The binder covers a surface of helices, loops and short stretches of strand, where aromatic and aliphatic side chains lie among charged ones. This surface belongs to a LuxR family regulatory protein from Chitinophagaceae, and the binder is a nanobody that reaches it with three loops, CDR1, CDR2 and CDR3.

Target sequence: MSETGAVKSLEQRIEEKINMLQVVQHDFPAYIIVHDIRDFSVVFMCEPGLKHLGHTLEQLKAMGENYHTYFFNPEDARDYVPKIFALLERNNDDESISFFQQVRSSPQHDWEWYLSATRIFLRDDDGKPVLTITTATPVDSHHQISTKAQRLLDENNFLRHNHKVFDTLTRREKEILKLIAMGLSSAEIAAQLHLSEATVNTHRKNVKSKLNAKTNYDITRFAQAFDLV

Starting nanobody: QVQLQESGGGLVQAGGSLRLSCAASGQTSSFYGMGWFRQAPGKEREFVALIAQLYGRTYYADSVQGRFTISRDNAETTVYLQMNSLKPEDTAVYYCAAGYLPNTRNPEYVDYWGQGTQVTVSS

Predicted structure:
Amino acid sequence: MSETGAVKSLEQRIEEKINMLQVVQHDFPAYIIVHDIRDFSVVFMCEPGLKHLGHTLEQLKAMGENYHTYFFNPEDARDYVPKIFALLERNNDDESISFFQQVRSSPQHDWEWYLSATRIFLRDDDGKPVLTITTATPVDSHHQISTKAQRLLDENNFLRHNHKVFDTLTRREKEILKLIAMGLSSAEIAAQLHLSEATVNTHRKNVKSKLNAKTNYDITRFAQAFDLV
Amino acid sequence: QVQLQESGGGLVQAGGSLRLSCAASGQTSSFYGMGWFRQAPGKEREFVALIAQLYGRTYYADSVQGRFTISRDNAETTVYLQMNSLKPEDTAVYYCAAGYLPNTRNPEYVDYWGQGTQVTVSS
């Protein structure tokens, strides 16, 4: 420890960076996570974050690759993984990226939205990234601004989940869906599309069945999410 | 959006070799890894091999270890599976796969699949 001029190993440098976080981990208004980008393993998570997830760091490490899908919604990865890879490729000293992701403490709990920000935390001796640091802040549904943000995120998630189902609709069925969402009656739709009312009712049943739509709100939500109205 | 297209499948005698290719189009630099699965008739799709993007780590199913080699080109848009010492039990449809997360060896977490290419190994 007193040897002057000795070159520190990468592992020693990692330990030093982690020890610095341990000292201040309770002082941040966000959860703090460090990943090793060489295998995407978790290296550190602050105690408040571990308590929120109901796990110890050793338990997270023991989960191996399943850690990435147990606590974090894998459908969000198509949004944040490209951003992380682009950050690593650019390798800028002062750059950070941000993204929304869904987090839960177990499969029995609902997904909750978080705003995460990530930057490079440590580079090796060749200047290549080794660690990222991420701060994660819950999108608070008790604040009006947070509620609006959560609504927009839920709408985007709805679109991603339902794209395949929407694509099963025929062109005629999409037309019917649009007119239903605009509030037209079967008679009005029949007149507008030059169809019998019986044919329109058949299409309404098919659309409702394909979308598993139980209410007019469900119908309107689909029409809005897919830009029909 | 990402599209994956396999090629190189066919009929080969036991003990022979084949090289499969998977060409990716779209945002391909964004994956944790790309790899191969296979599905024999009446069986579930099973993991074969994966190559990670950042450090090039490779993973193999026990049944193909030492016989199959996964690699990628310098532009990282094409992934190859060199299959040597082929056995009749290697007969299957081979699917290219890509995933954003490290657990893409589990087919449930594969984000993109190719159309598949048939490999038939005759005795």

Every structure and outcome here comes from computation, not measurement. Residues are numbered sequentially along each chain, not by an antibody scheme. Each variant is compared with the baseline, the best design up to that point, and all substitutions are in the binder.

With Y32→A + L54→Y, predicted binding goes up. In CDR2, L54 rests against target I37 and F85. The tyrosine keeps both, reaches target L88 and K128, and forms a hydrogen bond to the L88 backbone, which a leucine side chain cannot do. In CDR1, position 32 trades target F40 for F85. Elsewhere, binder R57 meets target D39 and binder D111 forms a salt bridge with target R78. The tyrosine's reach is a plausible cause, but the two substitutions are not separated. Both enter the baseline.

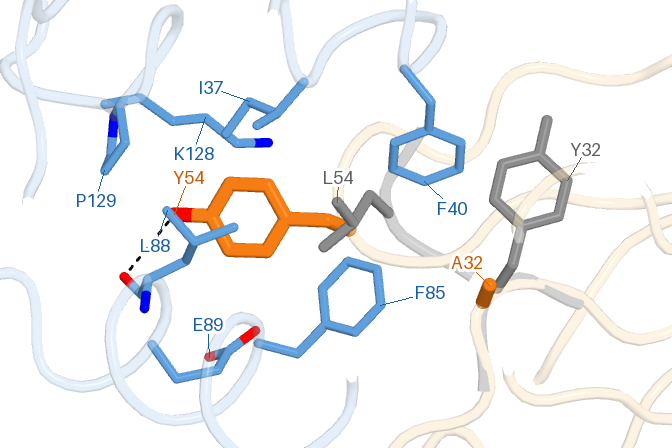
L54→Y + Y32→A near target I37, F40, F85, L88 and K128, with old side chains gray, new ones orange and target residues blue. Dashes in these pictures mark polar contacts in a single prediction; a bond that most other predictions lack is treated as absent in the text.

The model says Y55→S + Y59→M greatly weakens the interface. In CDR2, Y55 lies against target I37, R38 and K128 and hydrogen bonds to the backbone of P129, whereas the short serine only grazes R38. Position 59 is marginal with either residue. Binder Y54 also loses its hydrogen bond, suggesting that the neighboring tyrosines support each other. The baseline stands.

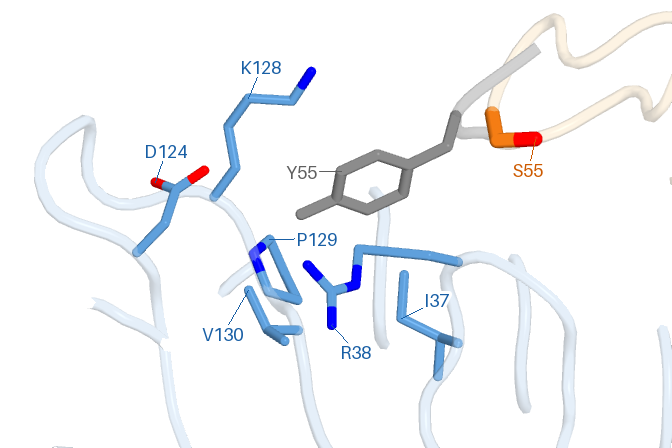
Y55→S beside target I37, R38, K128 and P129.

If the binder undergoes P102→K, its complex is expected to form far less readily. This CDR3 proline sits against the rings of target F40 and H68. The variant cannot be placed reliably, so its contacts are unknown, but a long, charged side chain probably suits this spot poorly, and the loop may miss proline's rigidity. P102 stays.

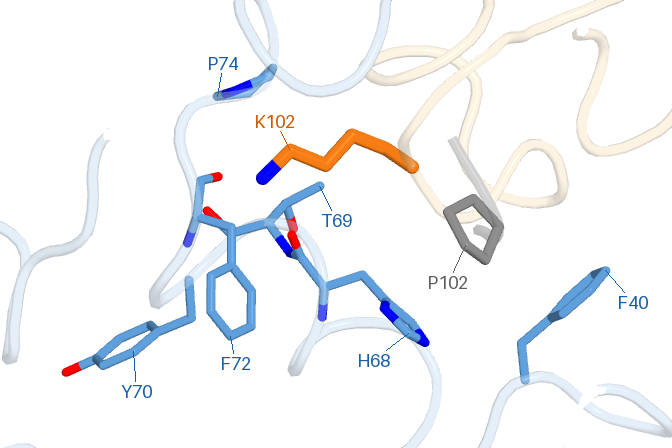
P102→K, laid onto the earlier design's pose, near target F40, H68 and T69.

After S30→A, the binder shows a predicted gain in affinity. In the baseline, this CDR1 serine touches target F85, while the alanine has no consistent partner. New contacts appear elsewhere, as binder S29, A52 and L101 meet target P82, F40 and R78, respectively. The contacts at position 30 do not explain the gain, though removing the hydroxyl may let the loops settle differently. A30 is carried forward.

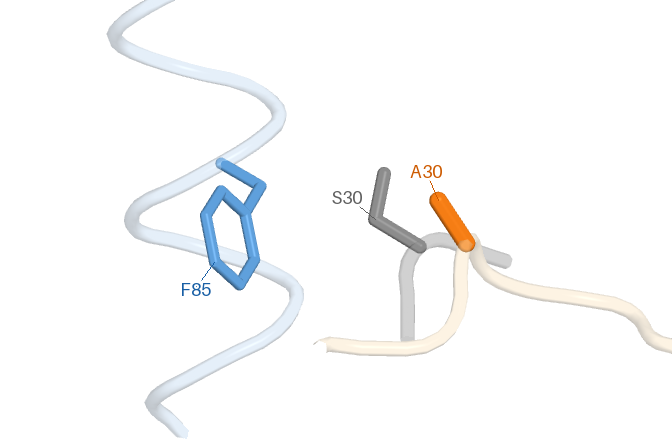
S30→A beside target F85.

With Y59→G + Y100→H in place, modelled binding is much weaker than for the baseline. In CDR3, Y100 lies on target P82, and the smaller, more polar histidine meets target R78 instead. Glycine gives up a faint contact with target D39 and may loosen the backbone of CDR2. Binder R57 gains a salt bridge with target E65, but binder S29, A52 and Q53 all lose contacts. Either substitution could be responsible, and neither is kept.

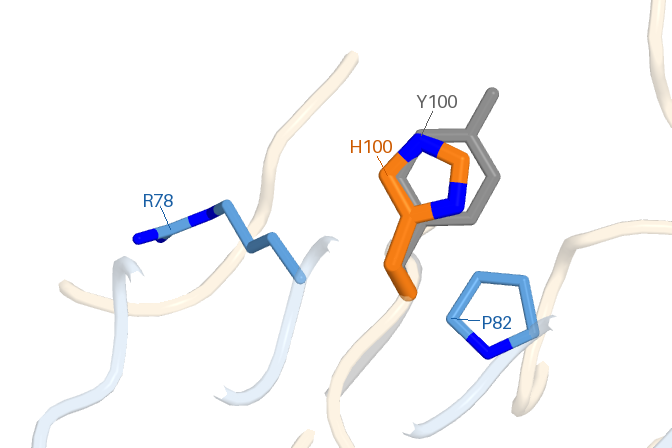
Y100→H with target R78 and P82.

With A32→T + L101→F, computed binding goes down sharply. In the baseline, A32 touches target F85, and L101 in CDR3 fits against target P74, A77 and R78. Both replacements add bulk, so crowding is possible, but there is no dependable model of the complex to confirm it. The baseline is unchanged.

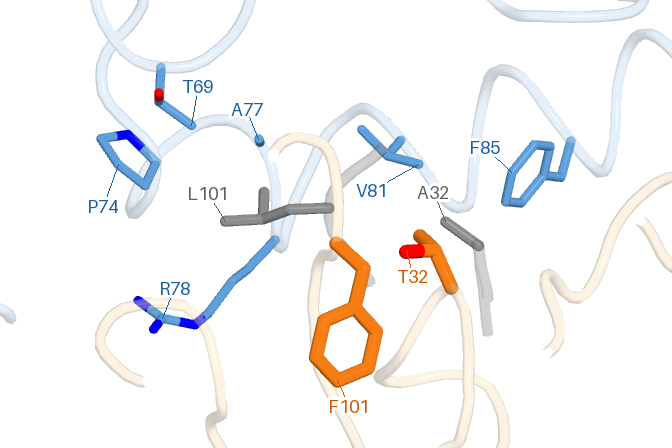
L101→F + A32→T near target P74, A77, R78 and F85.

According to the model, A32→F + Y55→P weakens the interface severely. Phenylalanine meets target F40 in place of F85. Proline keeps only target R38 from the partners of Y55 and has no hydroxyl to offer the target's P129 backbone. The binder shifts, and although its Y100 gains target A77 and V81, its Y54 loses a hydrogen bond. Removing Y55 is again a likely cost, and the pair is dropped.

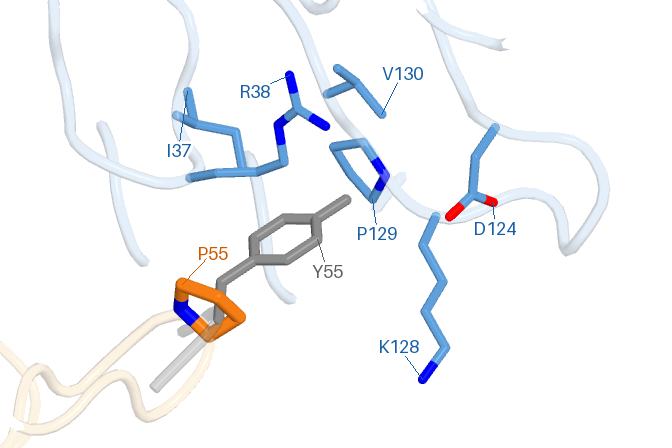
Y55→P beside target I37, R38, K128 and P129.

If the binder takes on Y59→L + Y109→N, the complex is predicted to form much less readily. Y109 in CDR3 covers target T69 and P74, whereas asparagine merely brushes T69 and R78. Leucine loses the slight contact of position 59 with target D39, and binder A52, Q53 and Y54 each lose an interaction. The missing ring at 109 may matter most, although a disturbance of CDR2 is also possible. Neither substitution is retained.

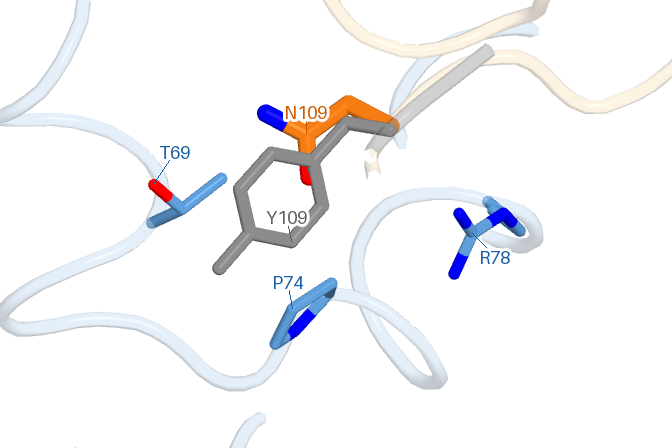
Y109→N with target T69, P74 and R78.

After F31→V + L101→I, the binder is expected to gain affinity over the baseline. In CDR1, F31 has no steady partner and valine only skims target F85. Isoleucine keeps target P74 and exchanges A77 and R78 for T69, while binder Y100 spreads onto target A77 and V81. Binder A30 takes over target P82 from S29, and binder A52 and N103 lose contacts. Branching nearer the backbone may let isoleucine make room for Y100, though a contribution from valine cannot be excluded. Both join the baseline.

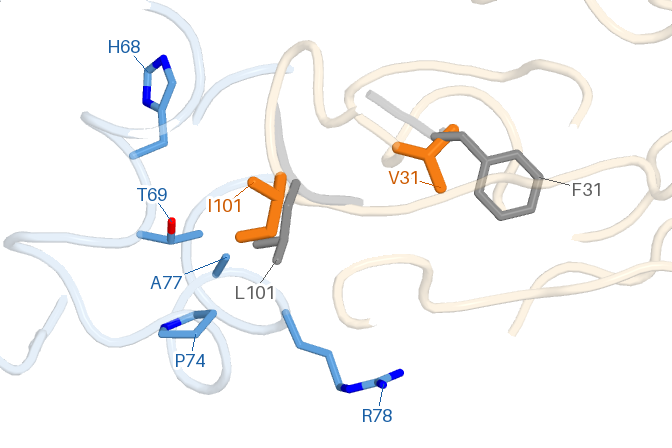
L101→I + F31→V, shown with target T69, P74, A77 and R78.

With Y55→D + I101→S in place, predicted binding is far weaker, and no trustworthy arrangement of the complex emerges. Aspartate removes the ring that lies on target I37, R38 and K128, and serine removes the hydrocarbon that covers target T69 and P74. Losing nonpolar surface in two loops at once is the likely problem. The baseline holds.

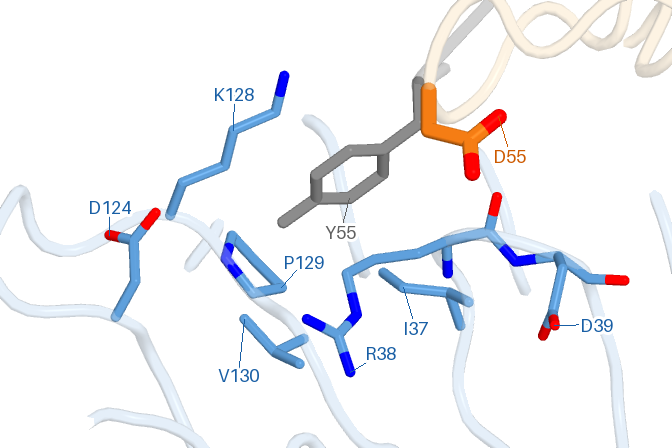
Y55→D, laid onto the earlier design's pose, near target I37, R38, D39, D124 and K128.

With I101→N alone, modelled binding falls steeply. Asparagine leaves target T69 and P74 and makes only glancing contact with A77 and V81. Binder Y100 loses target V81, and binder N103 loses its hydrogen bond to the backbone of target D39. Because asparagine is polar and not much smaller than isoleucine, this suggests that hydrophobic character at 101 helps seat CDR3. I101 remains.

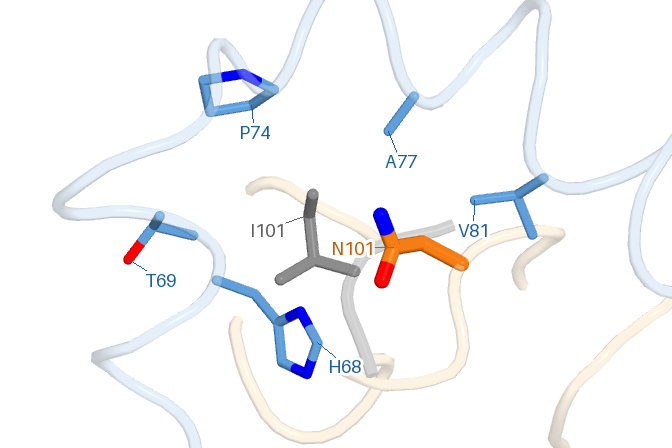
I101→N among target T69, P74, A77 and V81.

The model indicates that R57→G + Y109→G greatly weakens the interface. In the baseline, R57 in CDR2 leans on target D39, and Y109 on target T69 and P74. Glycine strips away both side chains and makes both loops more flexible. Either effect could contribute, but the variant's position on the target is too uncertain to tell. Both are set aside.

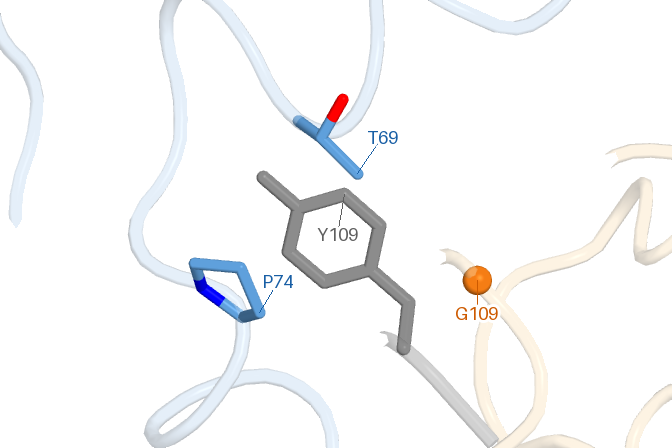
Y109→G beside target T69 and P74.

If the binder undergoes A30→S + Y54→V, its complex is expected to form less readily. Position 30 touches target P82 either way. Valine keeps target F85 but gives up I37, L88, K128 and the backbone hydrogen bond, while binder R57 gains a salt bridge with target D39. Valine's short reach probably counts against it, though serine at 30 has also fared worse than alanine on its own. The baseline is kept.

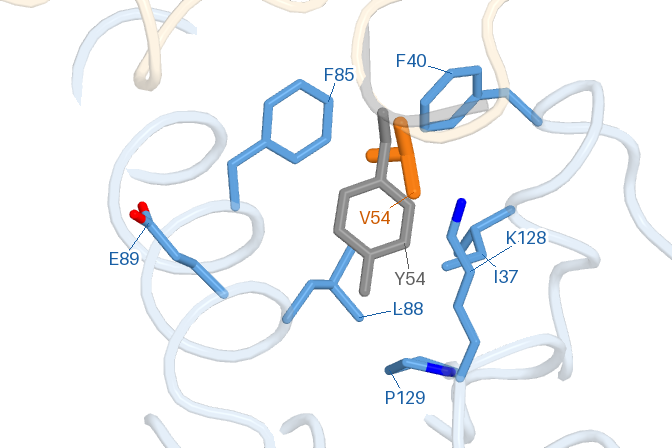
Y54→V near target I37, F85, L88 and K128.

After V31→I + Y55→L, the binder shows a large loss in predicted affinity, and its placement is unresolved. V31 hardly touches target F85, so suspicion falls mainly on position 55. Leucine is hydrophobic, but it lacks both the flat ring that meets target I37, R38 and K128 and a hydroxyl to bond with P129. Neither substitution is adopted.

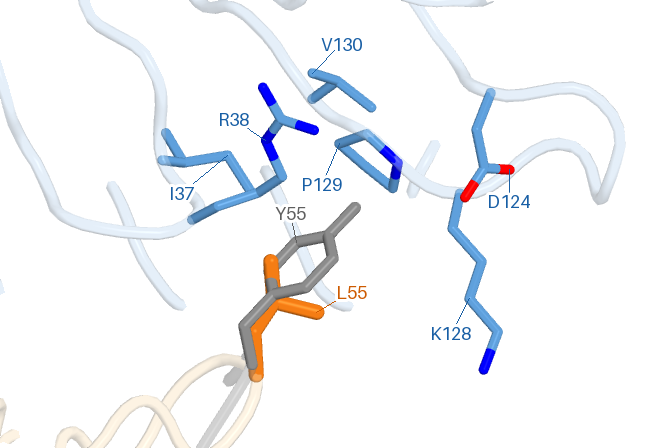
Y55→L beside target I37, R38, K128 and P129.

With Y54→L + I101→T in place, computed binding is much weaker than for the baseline. Leucine contacts target I37, F40 and F85 but loses L88, K128 and the hydrogen bond. Threonine holds target T69 and releases P74. Binder N103 exchanges its bond to the target D39 backbone for bonds to target N66 and T69, which apparently do not make up for the lost packing. The baseline stands.

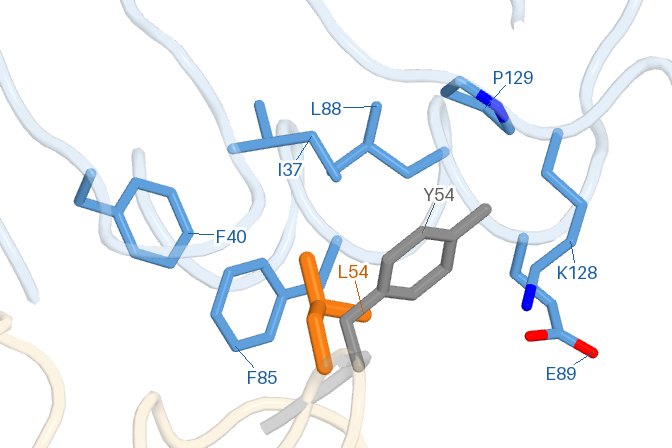
Y54→L near target I37, F40, F85 and L88.

The best design overall carries S30→A + F31→V + Y32→A + L54→Y + L101→I. It is predicted to bind far better than the starting nanobody, and its interface is modelled with confidence.

Final sequence: QVQLQESGGGLVQAGGSLRLSCAASGQTSAVAGMGWFRQAPGKEREFVALIAQYYGRTYYADSVQGRFTISRDNAETTVYLQMNSLKPEDTAVYYCAAGYIPNTRNPEYVDYWGQGTQVTVSS

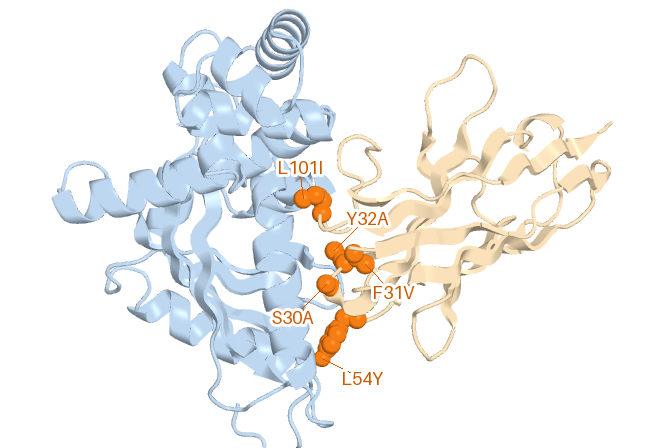
The whole final complex, with the target pale blue, the binder pale orange and the side chains that differ from the start as orange spheres.

Against this target, the predictions favor tyrosines at binder positions 54 and 55. Together their rings cover target I37, R38, F85, L88 and K128, and they hydrogen bond to the target backbone at L88 and P129. In CDR1, they favor alanine at 30, with valine at 31 and alanine at 32, although the last two arrive only alongside other substitutions.

In CDR3, the clearest preferences are a hydrophobic isoleucine at 101, against target T69 and P74, and proline at 102, against target F40 and H68. Tyrosines at 100 and 109 extend the packing, with support only from paired substitutions. Binder R105 and D111 form salt bridges with target E65 and R78, but are never varied.

The predictions argue against asparagine at 101 and lysine at 102. With less certainty about each individual cause, they also argue against replacing the interface tyrosines with smaller residues, enlarging position 32, or putting an aromatic or small polar side chain at 101. In these variants, a new salt bridge or hydrogen bond elsewhere does not rescue a design that gives up its close packing.